The target is an AraC-type arabinose-binding/dimerisation domain-containing protein from an unclassified Rhizobium: MQSGYVFLSPERQALMAKYEAAERIAVGYAMDYPDGFVSGMHSHPRAQLVYGITGVMRIETEDALFVLPPTKALLLPAGEQHSIAMEGKVAMRELFMDQDIAQAAANEARVMAVSPLLRELIVAICDEPVD

The starting design is a 76-residue minibinder: MSRRRRATLAARPLAELLEEALRESGDPDATVPEEALRRVIERAVEIARETGFAFRIRRRRDADGRIRFDVDALPR

This is the structural model for those sequences.
């Protein structure tokens, strides 16, 4: 099975494996990507909230293409194949969480508005040490 | 004007571009030509950046078996 992070260095792949194995109910990952970066199709074992504080993201799933401005996030079910492409520099903040927390996307990807409160929560979670 | 109505108006230019690209292909089972799809995506990015709407673009077959696209704008 292809790793969901094959586009990252081996060191970052190992770090992401720690994030995915963490026992917390939600774990955050922060990474800034340049204009034009494309992840390629991949998936994760946990549900994922994909959010960019800046820039626009194009997220391709099996069924749809999403175009997300900085005020929106995409909630992906566990195992959903997707590819992310950056339109402009994107300050990406992702959350990985158990599927029971991500009930809104139980069957399909769902766009969520990101309020200022939710933005601050996402950032705070991403700032927490994984260990 | 309601947020739902503004979202519908924001999606209209994208739907029109997709429909025009399908007509120009001449193929009833058409995949939208790569260049036309690129233009639709570029326009979607411009609108999303300007308005804060997200867009979802889905492909489907209609009752006649032709490829169509649904474009949904998701408001603030």
């Amino acid at each position: 099975m292809q790793s969901g992070y094959v586009f990252l260095s081996p060191e970052r792949q190992a770090l992401m494996a720690k994030y995915e194995a963490a026992e917390r109910i939600a774990v955050g990952y922060a990474m800034d990507y340049p204009d034009g970066f494309v992840s390629g199709m991949h998936s994760h074992p946990r549900a994922q909230l994909v959010y960019g504080i800046t820039g626009v993201m194009r997220i391709e799933t099996e069924d749809a293409l999403f175009v997300l401005p900085p005020t929106k996030a995409l909630l992906l079910p566990a195992g959903e194949q997707h590819s992310i492409a950056m339109e402009g520099k994107v300050a990406m903040r992702e959350l990985f969480m158990d599927q029971d927390i991500a009930q809104a996307a139980a069957n399909e990807a769902r766009v969520m508005a990101v309020s200022p409160l939710l933005r601050e929560l996402i950032v705070a979670i991403c700032d927490e040490p994984v260990d | 004007m309601s947020r739902r109505r503004r979202a519908t108006l924001a999606a209209r230019p994208l739907a029109e571009l997709l429909e025009e690209a399908l007509r120009e292909s001449g193929d009833p089972d058409a995949t939208v030509p790569e260049e036309a799809l690129r233009r639709v995506i570029e326009r979607a990015v411009e609108i999303a950046r300007e308005t804060g709407f997200a867009f979802r673009i889905r492909r489907r077959r209609d009752a006649d078996g032709r490829i169509r696209f649904d474009v949904d704008a998701l408001p603030r």

The site centres on a target strand running from Ala64 to Leu68, followed by Pro69, Pro70, Thr71 and Lys72. The binder's first strand pairs with it through backbone hydrogen bonds, while its second helix rests against target residues including Val56, Arg58, Val67 and Glu87. All structures and binding outcomes here are computed, not measured.

Each trial modifies the working design, meaning the best one so far.

## Trial 1

Problem: Is A48M/G52W/R56M bad news for binding?

Solution: Yes, predicted binding suffers badly. Binder Met48 adds contact with target Val56, and Trp52 lies against target Pro69 through Thr71. But the backbone hydrogen bonds from binder Gly52 to target Thr71 and Lys72 disappear, and Met56 loses target Ala64. Extra bulk may disturb a close fit, though no single change can be blamed.

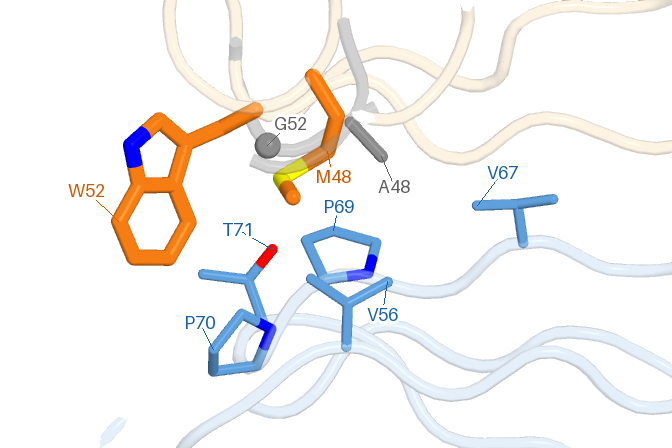
G52W and A48M, with old side chains gray, new ones orange, and target Val56, Val67 and Pro69 through Thr71 blue. The close-ups each come from a single predicted structure, whose polar contacts are dashed; some don't hold up in repeat predictions, and the text doesn't count them.

## Trial 2

Problem: Is the F53R/F55W/L74V variant a stronger binder?

Solution: No, it is predicted to bind about as well. Binder Trp55 keeps the backbone bond to target Val67 and adds packing there, while Val74 still meets target Val111. The binder shifts, however, and its helix loses contacts, possibly cancelling any gain.

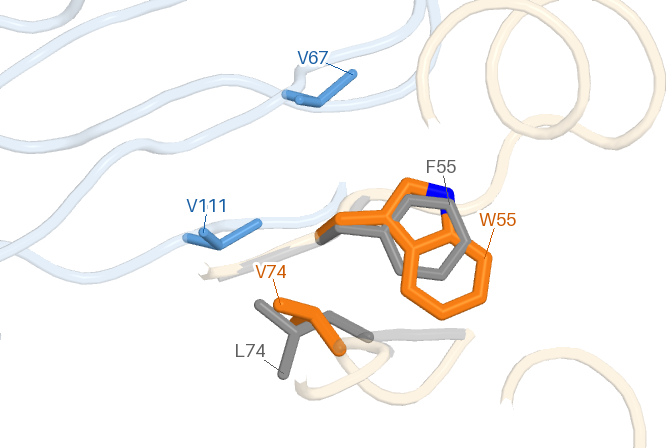
F55W and L74V beside target Val67 and Val111.

## Trial 3

Problem: Does F55L/L74K/P75I improve, impair or maintain binding?

Solution: It likely maintains it, according to the prediction. Binder Leu55 preserves the strand pairing. Binder Lys74 lets go of target Val111 and Ile75 loses the backbone bond to target Lys72, but binder Ala54 picks up Val111, perhaps compensating.

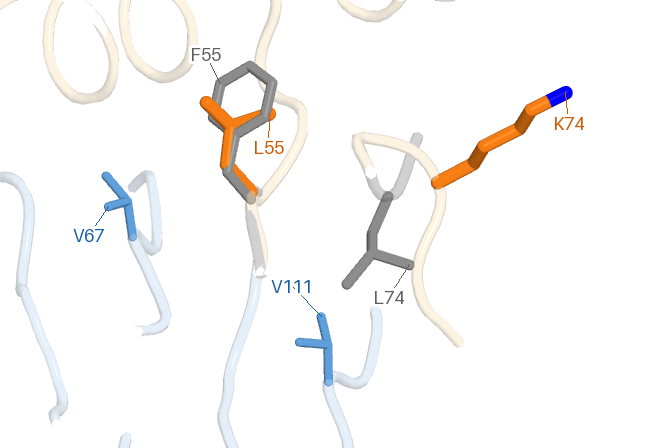
F55L and L74K with target Val67 and Val111.

## Trial 4

Problem: If you tried R59F, what would you anticipate for binding?

Solution: Essentially no predicted change. Binder position 59 only grazes target Asp63 with either side chain, so the arginine's charge seems to contribute little.

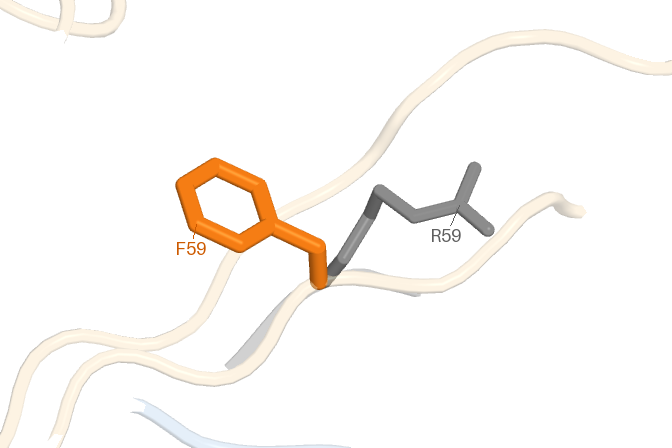
R59F, with no target residue near enough to draw.

## Trial 5

Problem: Does A48H/F55W/R76E spell trouble for binding?

Solution: Yes, predicted binding falls sharply. No reliable bound arrangement emerges, so contacts cannot explain why. F55W is tolerated in trial 2, which casts suspicion on histidine crowding target Pro69, or on the charge reversal at the binder's tail.

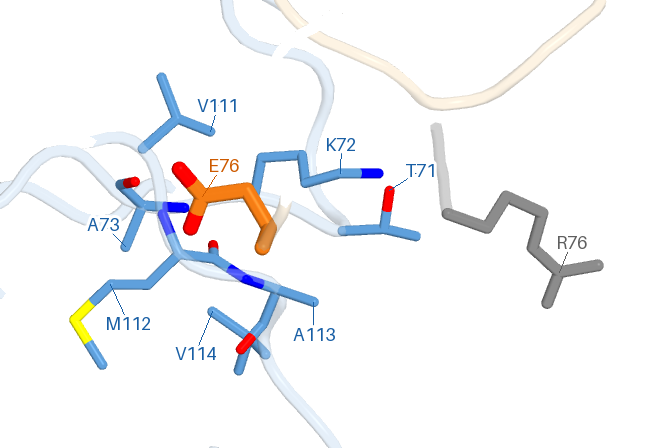
R76E overlaid on the earlier pose, near target Lys72, Val111 and Ala113.

## Trial 6

Problem: Does A48K/F53W/F55M make a stronger binder?

Solution: No, it is predicted to be much weaker, and cannot be placed on the target with confidence. Binder Ala48 again gives way to a larger residue, suggesting limited room against target Pro69, although the other changes may contribute.

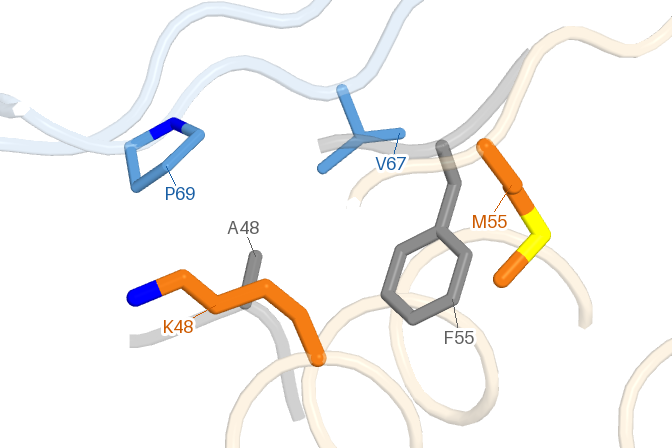
A48K and F55M with target Val67 and Pro69.

## Trial 7

Problem: Would you estimate that P75R improves, impairs or maintains binding?

Solution: It is expected to impair it. Binder Arg75 retains the backbone bond to target Lys72, but binder Gly52 loses its bond to target Thr71. A positive side chain may also be unwelcome beside that lysine.

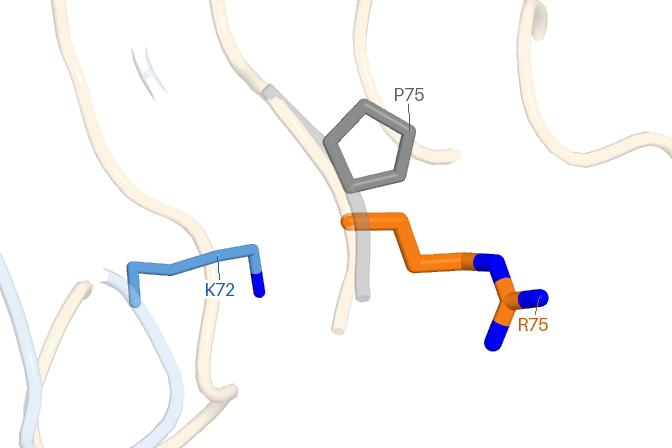
P75R next to target Lys72.

## Trial 8

Problem: What outcome would you anticipate from A44D?

Solution: A steep decline in predicted binding. Binder position 44 sits against target Val67 before and after. The likely cost is pressing a charged carboxylate, which prefers water, onto a hydrophobic side chain that alanine's methyl group suits.

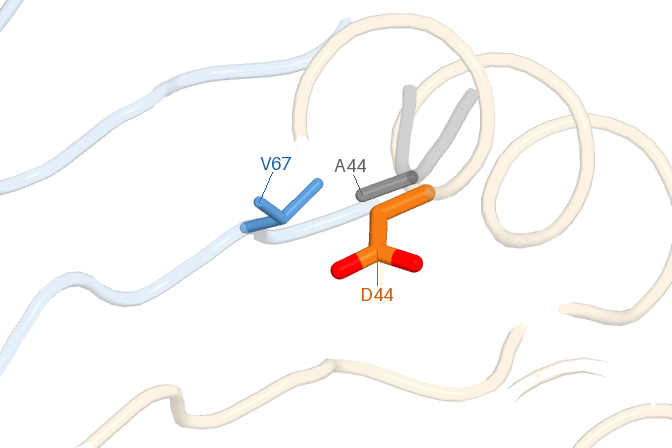
A44D against target Val67.

## Trial 9

Problem: Is G52Y/R56L/R58H bad news for binding?

Solution: Yes, modelled binding suffers. Like tryptophan earlier, binder Tyr52 trades glycine's backbone hydrogen bonds for packing along target Pro69 through Thr71. Binder Leu56 and His58 also give up the arginines' packing against target Ala64. Either loss could matter.

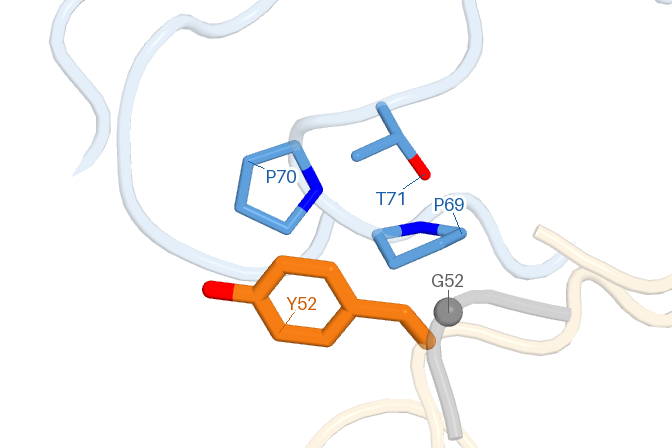
G52Y alongside target Pro69, Pro70 and Thr71.

## Trial 10

Problem: Is the R12P/R49L/R58F variant a stronger binder?

Solution: No, it is computed to be far weaker, with no dependable bound structure. The changes remove binder Arg49, which bonds to the backbone of target Glu87, and binder Arg58, which leans on target Ala64. Proline may also disrupt the binder's first helix, but the causes cannot be separated.

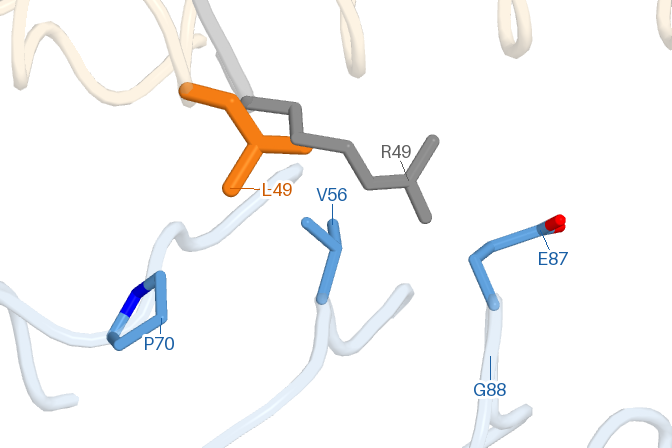
R49L with target Val56, Pro70, Glu87 and Gly88.

## Trial 11

Problem: Does A48F/F55H/L74R improve, impair or maintain binding?

Solution: It is predicted to impair it severely, leaving no trustworthy complex to inspect. Binder positions 55 and 74 accept other substitutions, so a phenyl ring replacing Ala48 against target Pro69 is the leading suspect. The starting sequence remains the working design.

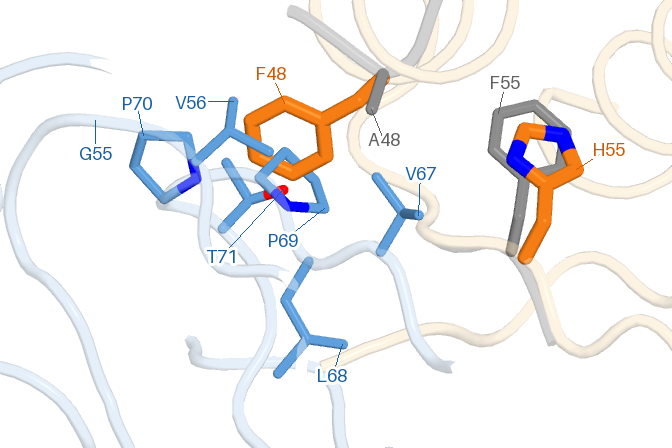
A48F and F55H overlaid on the earlier pose, near target Val56, Val67 and Pro69.

## Trial 12

Problem: If you tried R38E, what would you anticipate?

Solution: An improvement in predicted binding. Binder Arg38 has no lasting target contact, whereas Glu38 reaches from the second helix to form a salt bridge with target Arg58. Pairing opposite charges plausibly explains the gain, and binder Ala54 also settles against target Val111. R38E enters the working design.

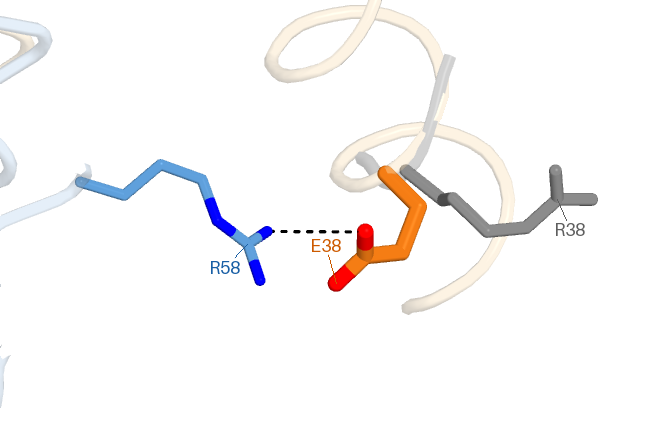
R38E with target Arg58.

## Trial 13

Problem: Does R6V spell trouble for binding?

Solution: Yes, predicted binding drops. Neither residue at this position in the binder's first helix holds onto the target. Binder Ala54 loses target Val111, but the contacts offer no direct explanation.

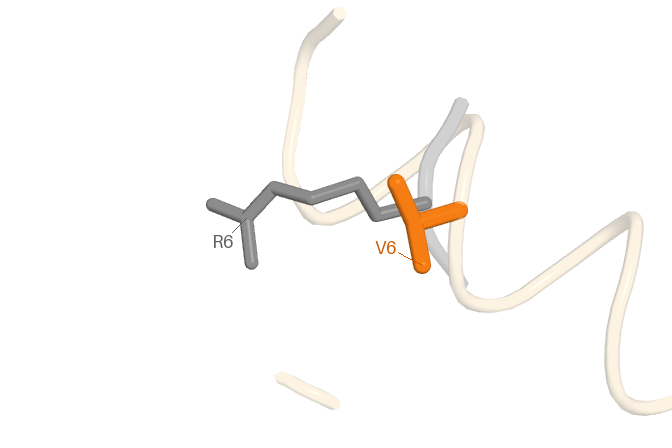
R6V, with no target residue within drawing range.

## Trial 14

Problem: Does R56F make a stronger binder?

Solution: No, a much weaker one is predicted. Binder Phe56 keeps target Phe66 and gains Val111, but leaves Ala64. Nearby, binder Gly52 loses its bond to target Lys72, and binder Ala54 and Arg49 come off target Leu68 and Val56, respectively. The ring seems to win local packing at the expense of the wider fit.

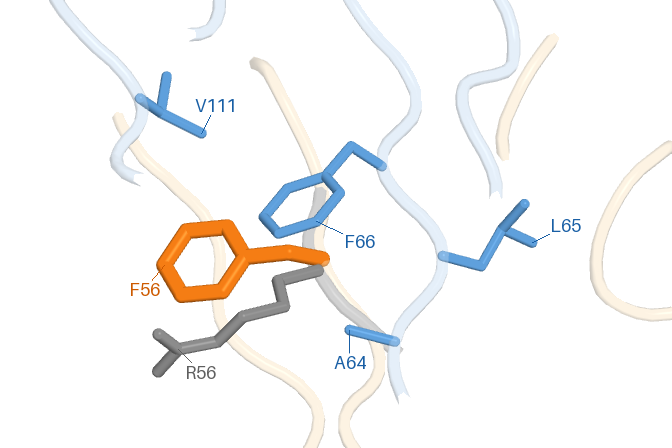
R56F among target Ala64, Leu65, Phe66 and Val111.

## Trial 15

Problem: Would you estimate that T8E/P13A/P75N improves, impairs or maintains binding?

Solution: It is expected to improve it. Binder Pro75 only brushes target Lys72 in the working design, while Asn75 rests against it and forms a hydrogen bond. A neutral amide is a reasonable partner for lysine. Binder Glu8 and Ala13 make no stable target contact but might help the first helix, so the credit stays open. All three changes carry forward.

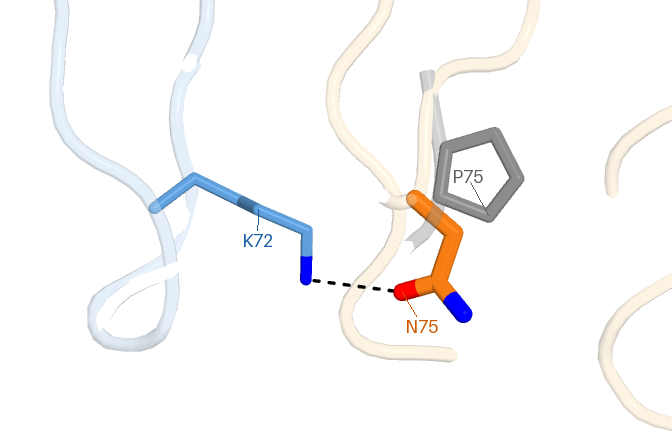
P75N beside target Lys72.

## Trial 16

Problem: What outcome would you anticipate from E42R?

Solution: Essentially no change in computed binding. Binder position 42 lies on the interface helix, but neither side chain engages the target, so this charge reversal apparently has no partner to gain or lose. It is not kept.

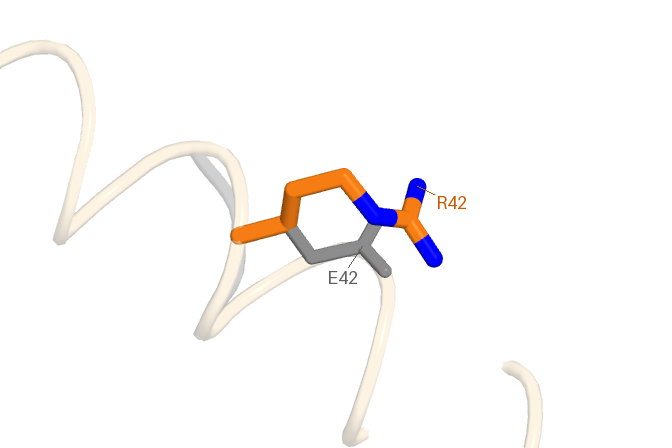
E42R, with no target residue close enough to show.

## Trial 17

Problem: Is V45Y/G52E/F55V bad news for binding?

Solution: Yes, predicted binding suffers. Binder Tyr45 spreads over more of the site and hydrogen-bonds to target Arg58, but binder Glu38 loses its salt bridge there, perhaps through competition. Binder Val55 preserves the strand pairing, while Glu52 drops the bond to target Thr71. A new salt bridge between binder Arg49 and target Glu87 apparently fails to compensate.

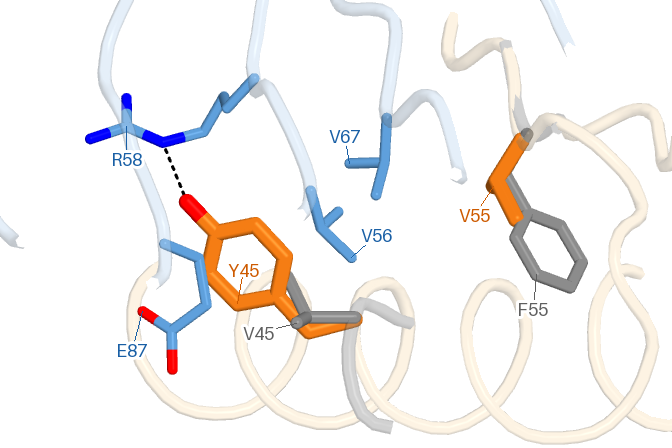
V45Y and F55V with target Val56, Arg58, Val67 and Glu87.

## Trial 18

Problem: Is the I41P/R49K/F55I variant a stronger binder?

Solution: No, it is modelled as far weaker. Binder Pro41 still meets target Arg58 and Leu65, but proline may distort the helix, and binder Glu38 loses its salt bridge. Binder Lys49 also lacks arginine's bond to the backbone of target Glu87. Strand pairing survives at binder Ile55.

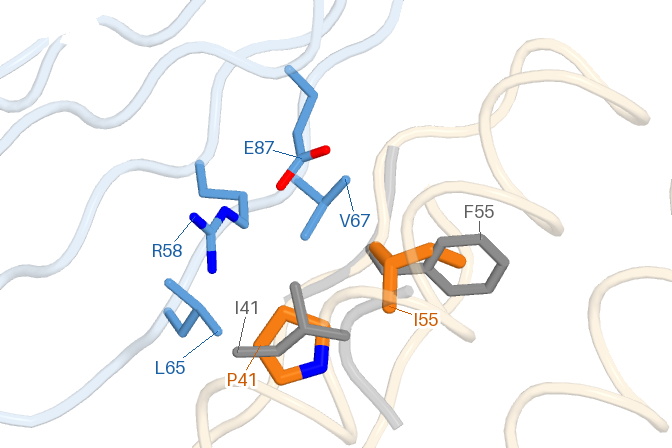
F55I and I41P with target Arg58, Leu65, Val67 and Glu87.

## Trial 19

Problem: Does V45R/R49L/R76G improve, impair or maintain binding?

Solution: The prediction is that it improves it. Binder Arg45 keeps valine's contacts and takes over the bond to the backbone of target Glu87 from binder Arg49. Binder Leu49 now covers the hydrophobic target residues Val56 and Pro70. This division of labour may outweigh the backbone bond to target Ala113 lost with R76G, and it shows that R49L can fare differently with different companions. All three changes are kept.

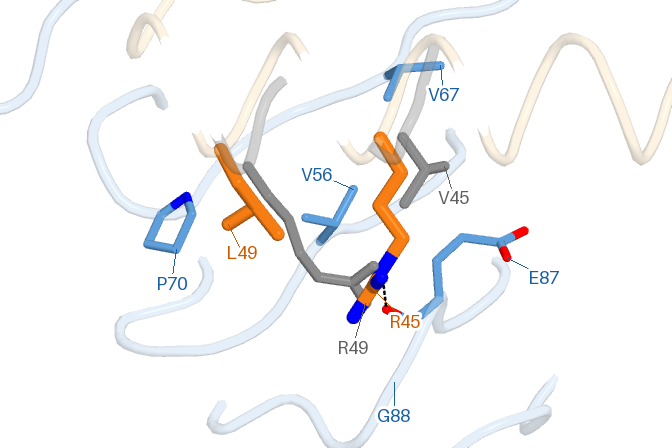
V45R and R49L near target Val56, Pro70 and Glu87.

## What this target wants

The best design carries T8E/P13A/R38E/V45R/R49L/P75N/R76G and is predicted to bind far better than the start, with a confidently modelled interface.

Its sequence is: MSRRRRAELAARALAELLEEALRESGDPDATVPEEALERVIERAREIALETGFAFRIRRRRDADGRIRFDVDALNG

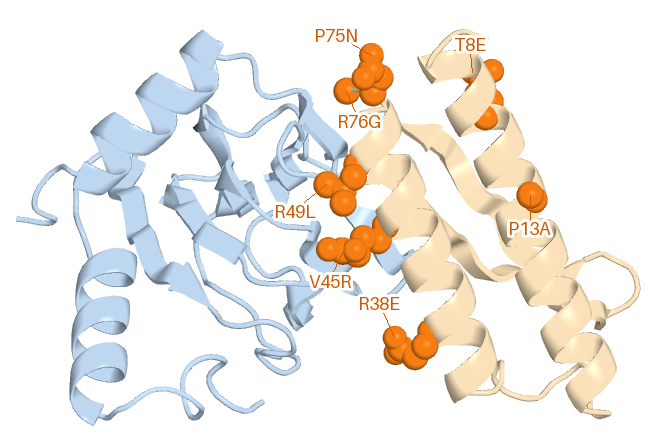
The final complex, with the target pale blue, the binder pale orange and side chains that differ from the start as orange spheres.

The predictions favor a binder strand whose backbone at positions 55 and 57 pairs with target Val67 and Leu65. The side chain at 55 has some freedom, but binder Arg56 is best kept across target Ala64 and Phe66. Binder Ala54 and Leu74 supply hydrophobic contact with target Val111.

Along the binder's second helix, they favor an acid at 38 facing target Arg58, with Ile41 packed beside it. Arginine at 45 and leucine at 49 do well as a pair, one bonding to the backbone of target Glu87 and the other covering target Val56 and Pro70. At binder position 75, neutral, polar asparagine appears to suit target Lys72.

They also favor keeping binder Ala44, Ala48 and Gly52 small, although the evidence for the last two comes only from combined changes. The things to avoid are bulk at 48 and 52, an acid at 44, phenylalanine at 56, arginine at 75 and, probably, new prolines in the helices.